The binder covers a patch on the UPF0102 protein AQZ59_00039 from Actinomycetaceae: one face of a helix, the loop and strand that follow it, and a separate loop nearby. This surface mixes nonpolar side chains with polar and charged ones.

Target sequence: MTNNELGAWGENLAATYLTHQGWTILARNWRTRGGEIDIVGFDPQRNAIVAVEVKTRRTHRAGTPAEAVTALKVNRIKGLLLQWLLDHRSFGTQIGVDVVTVDLAGDRHELTHLKGVEL

Starting binder, an 80-residue helical miniprotein: SAEELLEEALERLEKVARKNKLKRSELRLAKEGVRAYLRQLSSDEEKREFLRKVIDNLSDPKHAVQVFRDLAEFYRSVVR

Predicted structure:
């Protein structure tokens, strides 16, 4: 499986997981001049539009979902979300950034969802 | 210029707040949201493009209050 195929597979798992958690998927692989958001979703429990970073990893030793996103990247992603809101005039007054990691272990995988990354 | 567009965006925010009786504290947050987003941008073209979108959205009465609140929420979310 190529890195591109692995990334697409992991993103599909994340989107399915979020839908099963009651989210509405608003966009996938949304691109703008300033960057890209893997998944834009609405979380009804937080009443929030959330950008989700999806990381698919073949090896996991000490890495955690929080280690996948820096404070500077979080603020940049929140800026991208503001652009999304300006373009789509969506509902929801709160915004957030989440991380979903998909860690491969042989022929199995483990999905971890970290909500509300604020670093 | 981006500076002229910034002044126009801030004036538009004031007008939206006044017409809709929005709190002064929320107006401050919305203005700071505009400035905080601009600090993330490096080119004058990017700044002008963002500011035009803000002005266009604030000029539509059906969406002006929501955009105002989105800007305030953005600032609240990045200032933590």
């Amino acid at each position: 499986m190529t890195n591109n195929e692995l990334g697409a597979w992991g993103e599909n798992l994340a989107a399915t997981y979020l839908t099963h958690q009651g989210w509405t998927i608003l966009a996938r692989n949304w691109r703008t001049r300033g960057g890209e958001i893997d998944i834009v979703g609405f979380d009804p429990q937080r009443n929030a539009i959330v950008a989700v970073e999806v990381k698919t990893r073949r090896t996991h030793r000490a890495g955690t979902p929080a280690e996948a996103v820096t404070a500077l990247k979080v603020n940049r992603i929140k800026g991208l979300l503001l652009q999304w809101l300006l373009d789509h005039r969506s509902f929801g007054t709160q915004i957030g950034v989440d991380v979903v990691t998909v860690d491969l272990a042989g022929d199995r995988h483990e999905l971890t969802h970290l909500k509300g990354v604020e670093l | 210029s981006a500076e002229e567009l910034l002044e126009e965006a801030l004036e538009r925010l004031e007008k939206v707040a006044r017409k809709n009786k929005l709190k002064r504290s929320e107006l401050r947050l919305a203005k700071e949201g505009v400035r905080a987003y601009l600090r993330q941008l490096s080119s004058d073209e990017e700044k002008r493009e963002f500011l035009r979108k803000v002005i266009d959205n604030l000029s539509d009465p059906k969406h002006a209050v929501q955009v105002f609140r989105d800007l305030a929420e953005f600032y609240r979310s990045v200032v933590r």

At the start, the binder's Tyr37, Phe50, Val67, Leu71 and Phe74 lie against the target helix around Gly79, Leu82 and Leu86. Salt bridges reach the target's Arg33, Asp87, Arg89 and Glu118. Each candidate is made from the current lead and compared with it. All structures and binding outcomes here are computed; none has been measured.

The first candidate, Q40S+D56W, is predicted to bind more weakly than the starting design, which remains the current lead. The binder's Gln40 hydrogen bonds to the backbone of target Asn75, and the shorter serine loses that bond. The new Trp56 rests on target Arg89 and bonds to its backbone, while binder Glu45 loses its salt bridge to target Arg33.

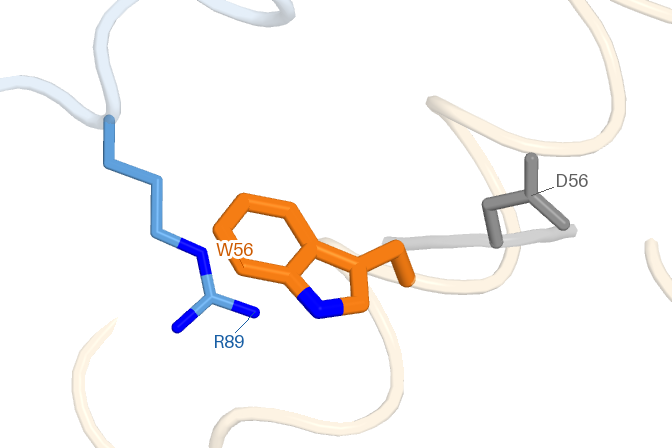
D56W beside target Arg89, with the old side chain in gray, the new one in orange and target residues in blue. The close-ups each come from a single predicted structure, whose polar contacts are dashed; the text counts only contacts that most of the models share.

N57L+D70P+V78I is predicted to bind much more tightly and becomes the current lead. Binder position 57 trades a hydrogen bond to target Arg89 for packing against Leu86, Arg89 and Phe91. Pro70, replacing a loosely engaged aspartate, also meets target Phe91, and Ile78 reaches target Lys78 as well as Asn75. Burying more nonpolar surface probably helps, though no single mutation can claim the gain.

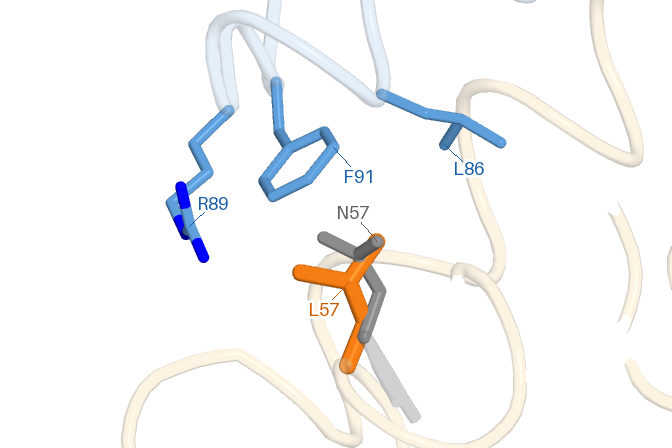
N57L with target Leu86, Arg89 and Phe91.

D56E+P70Q+R80Q is predicted to be harmless but no improvement, so it is not kept. Glu56 adds a salt bridge to target Arg89, and Gln70 reaches target Leu85 as well as Phe91. Meanwhile, binder Leu57 and Leu71 slip off target Phe91 and Leu82, respectively, so gains and losses may cancel.

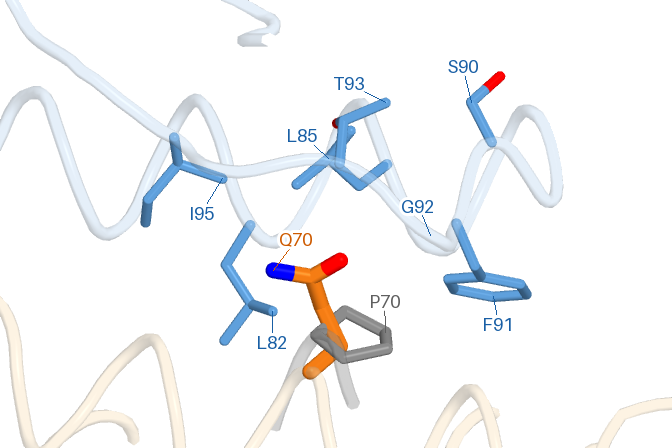
P70Q among target Leu82, Leu85, Phe91 and Ile95.

The prediction for F74Y+R80E is weaker binding. Tyr74 covers target Lys78, Gly79 and Leu82 just as phenylalanine does, but its hydroxyl may be costly to bury. Replacing binder Arg80 removes a like charge near target Lys78, although binder Ile78 also loses its contact with that lysine.

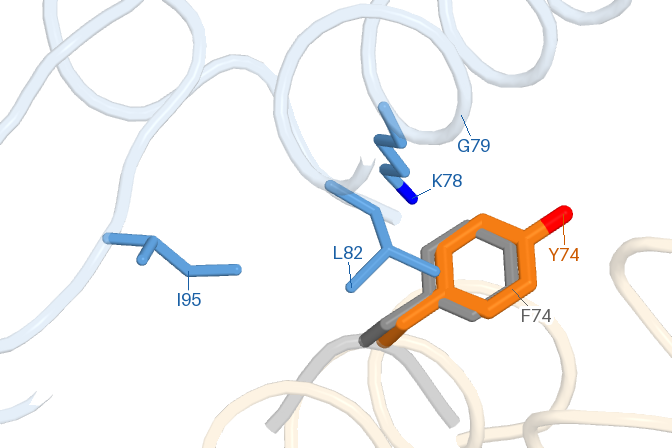
F74Y with target Lys78, Gly79, Leu82 and Ile95.

E49D+F74H is predicted to be harmful. Asp49 preserves the salt bridge to target Arg33, which points suspicion toward binder position 74. There, the smaller, more polar histidine keeps target Leu82 but gives up Lys78 and Gly79. Glycine leaves the helix backbone exposed, and a broad nonpolar ring probably covers it better.

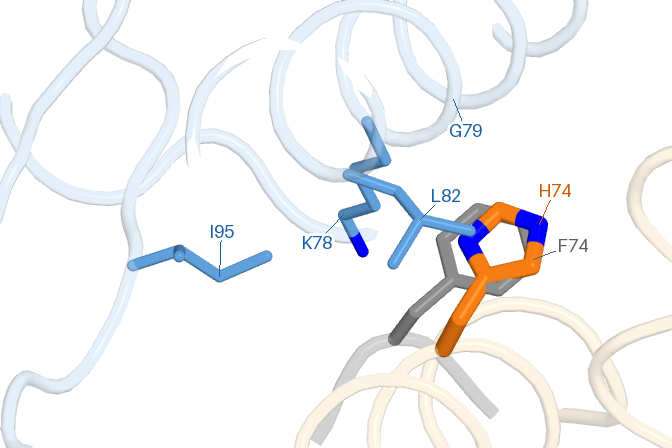
F74H facing target Lys78, Gly79, Leu82 and Ile95.

With Q40Y+Q66M, the design is predicted to bind more weakly. Met66 sits against target Phe91 as glutamine does. Tyr40 touches target Asn75 but makes no hydrogen bond to its backbone, suggesting that bulk is a poor substitute for the glutamine amide.

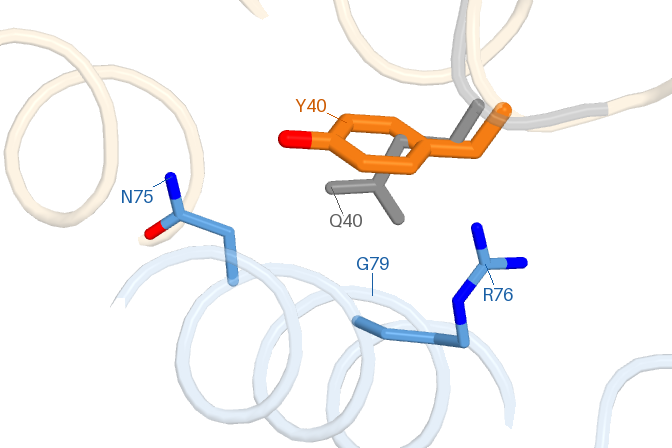
Q40Y near target Asn75, Arg76 and Gly79.

L41I+H63Y is predicted to be helpful, and both mutations join the current lead. Ile41 only grazes target Arg76, where leucine makes no lasting contact, and Tyr63 lies on target Arg89 and Phe91 just as histidine does. The larger ring may fit these neighbors better, but the contacts do not explain the gain.

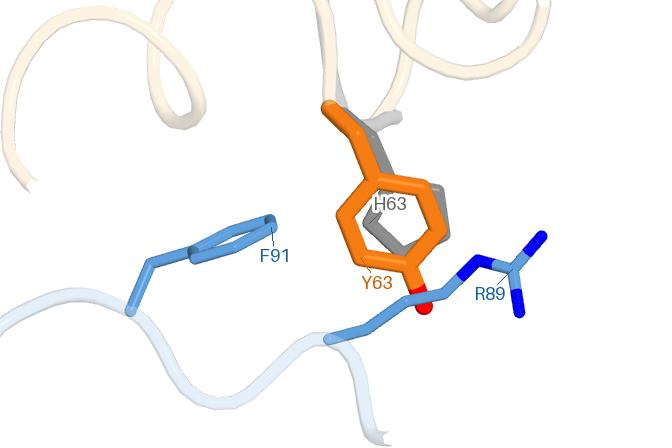
H63Y beside target Arg89 and Phe91.

Y37D+F74E is predicted to be very harmful. In the current lead, both aromatic rings cover target Gly79 and Leu82. The candidate cannot be placed reliably on the target, so its contacts are unknown. Carboxylates are costly to strip of water, and probably suit this nonpolar patch badly.

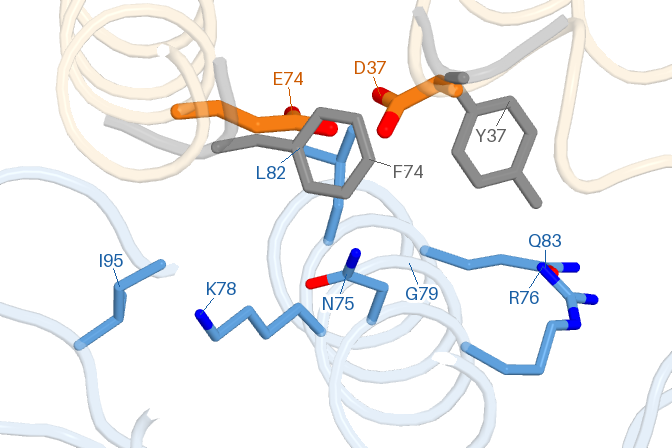
Y37D+F74E laid onto the current lead's pose, near target Lys78, Gly79, Leu82 and Gln83.

For E46L+E73R+F74L, much weaker binding is predicted. Leu74 stays on target Lys78 and Leu82 but misses Gly79, hinting that a nonpolar side chain also needs the right shape. Binder position 73 exchanges packing on target Ile95 for a hydrogen bond to Gln94, while Leu46 still touches target Arg33. Binder Lys53 and Ile78 lose packing too, so the damage may have several sources.

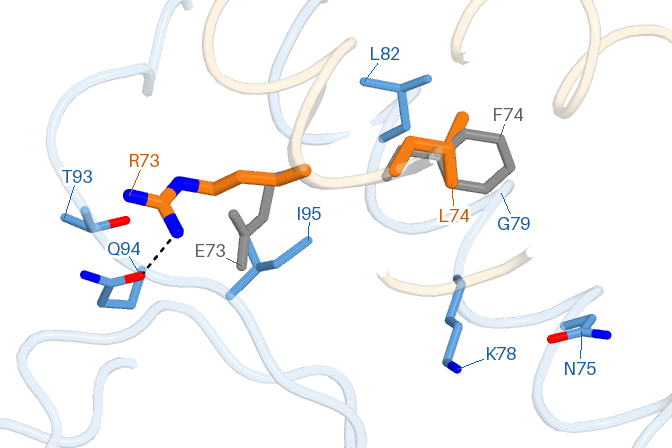
E73R+F74L with target Lys78, Gly79, Leu82, Gln94 and Ile95.

P70M+E73I is predicted to bind more tightly and takes over as the current lead. Where proline meets only target Phe91, the long, flexible Met70 spans target Leu85, Phe91 and Ile95. Ile73 keeps the contact with target Ile95 while removing a charge beside it. Better coverage of this hydrophobic cluster plausibly outweighs some packing lost elsewhere.

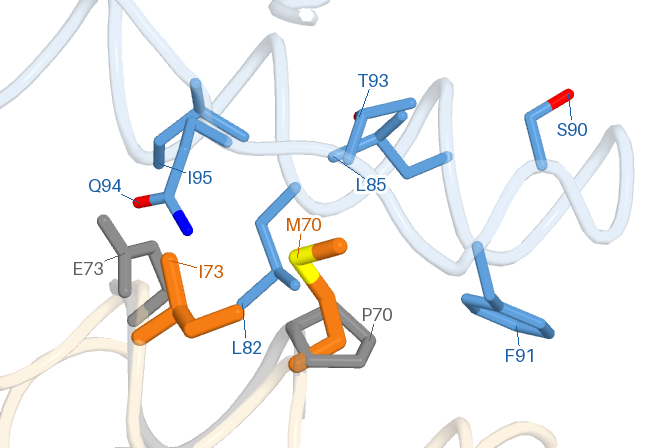
P70M+E73I with target Leu85, Phe91 and Ile95.

E46D+E49Q leaves predicted binding about the same and is not carried forward. Asp46 gains a salt bridge to target Arg33, which binder position 49 only brushes before and after. Binder Gln40 loses its contacts with target Arg76. These changes may offset each other, or simply matter little.

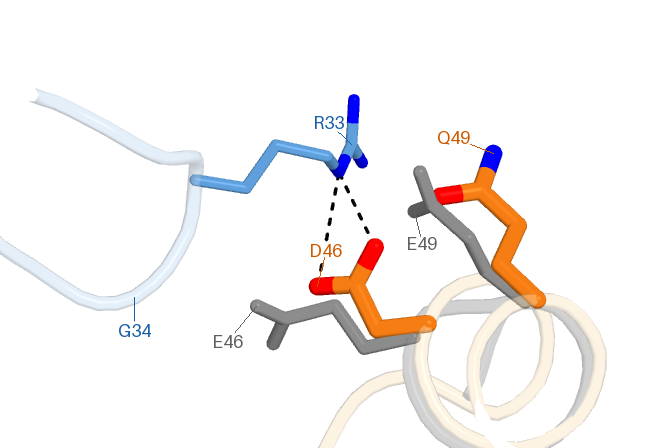
E46D+E49Q beside target Arg33 and Gly34.

Y37H+E45D+Q66I is predicted to be harmful. His37 retains tyrosine's contacts with target Gly79 and Leu82 and adds a hydrogen bond to Gln83, while Ile66 stays on target Phe91. However, the shorter Asp45 loses the salt bridge to target Arg33, and binder Gln40 releases target Arg76. Either these losses or the smaller ring could be responsible.

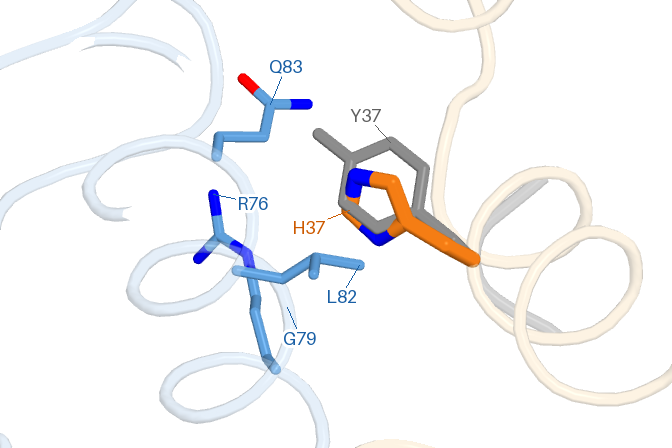
Y37H with target Arg76, Gly79, Leu82 and Gln83.

S77W+R80K is predicted to be harmless, and the current lead stands. Trp77 keeps serine's contacts with target Lys78 and Ile95, including a backbone hydrogen bond to the lysine, and extends to target Leu81, Gly96 and Val97. Lys80 merely skims target Leu119. A larger footprint does not necessarily improve the prediction.

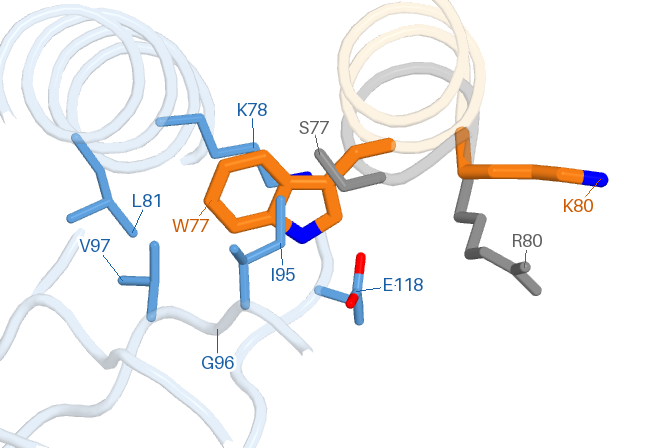
S77W+R80K near target Lys78, Leu81, Ile95, Val97 and Glu118.

E46D+F50I+L57R is predicted to bind far more weakly. Binder Phe50 rests on target Leu82 and Leu86, and isoleucine holds neither. Arg57 hydrogen bonds to the backbone of target Leu86 but brings a positive charge next to target Arg89. Since E46D also appears in a harmless candidate, lost packing and charge repulsion are the likelier causes.

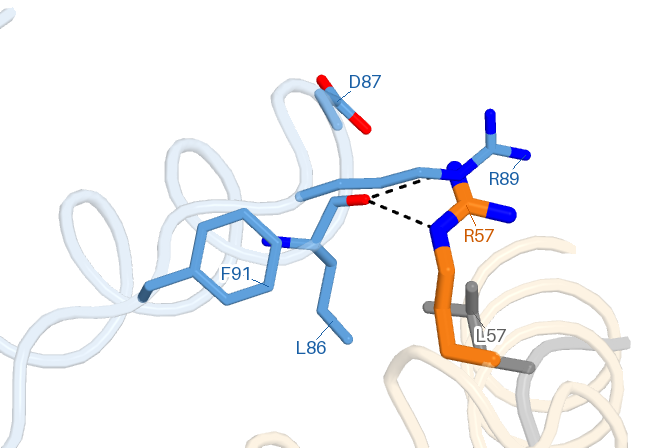
L57R among target Leu86, Asp87, Arg89 and Phe91.

The pair E46L+V54N is predicted to be harmful. Leu46 touches target Arg33 as glutamate does, but without the complementary charge. Asn54 presses a polar amide against target Leu86, which valine scarcely reaches, and binder Phe50 comes off target Leu82. Disturbing this nonpolar center may cost more than the new packing by binder Met70 returns.

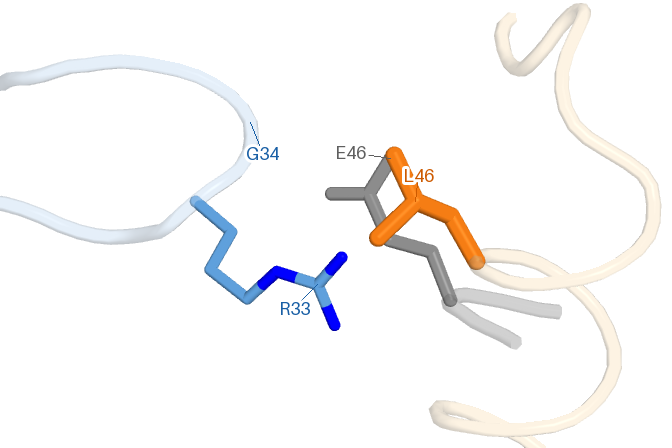
E46L beside target Arg33 and Gly34.

Q40W+Y63E gives weaker predicted binding. Trp40 lies on target Asn75 and Gly79 but forfeits glutamine's hydrogen bonds to target Arg76 and the Asn75 backbone. Glu63 stays against target Arg89 and Phe91 and gains a salt bridge to the arginine, which apparently does not make up for the lost amide and tyrosine ring.

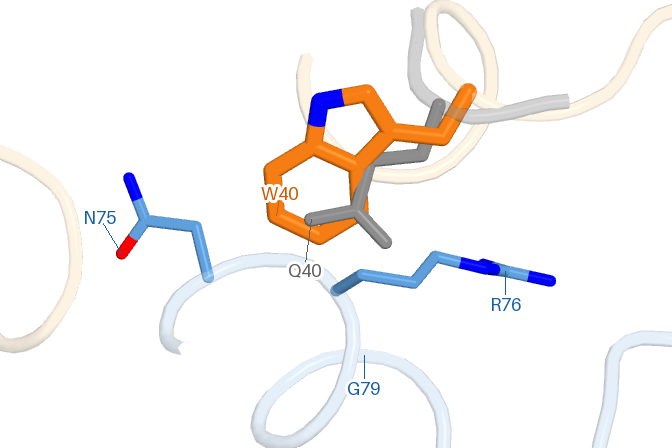
Q40W near target Asn75, Arg76 and Gly79.

The best design overall carries L41I+N57L+H63Y+D70M+E73I+V78I. It is predicted to bind much more tightly than the starting design, and its interface is modelled with confidence.

Final sequence: SAEELLEEALERLEKVARKNKLKRSELRLAKEGVRAYLRQISSDEEKREFLRKVIDLLSDPKYAVQVFRMLAIFYRSIVR

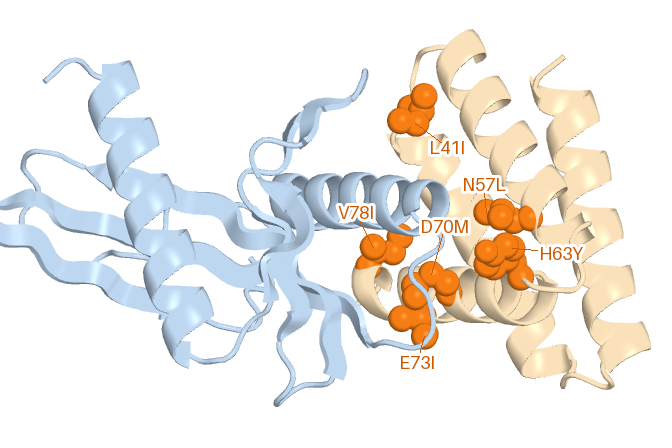
The final complex, with the target in pale blue, the binder in pale orange and side chains that differ from the start as orange spheres.

The predictions favor a binder that covers the target's nonpolar surface from the helix through to the strand, although every candidate combines mutations, so individual roles are inferred. Aromatic rings at binder Tyr37, Phe50 and Phe74 suit the patch formed by target Gly79, Leu82 and Leu86. Binder Leu57, Tyr63, Met70 and Ile73 extend the packing across target Leu85, Arg89, Phe91 and Ile95. Near target Asn75, the preference is for binder Ile78 and for Gln40, whose hydrogen bond to the target backbone is lost with every replacement tried.

Extra salt bridges and added bulk at binder position 77 bring no evident predicted gain. The changes to avoid are smaller or more polar replacements for the central aromatic rings, a polar side chain at binder position 54, a positive charge at binder position 57, and the loss of the Gln40 amide.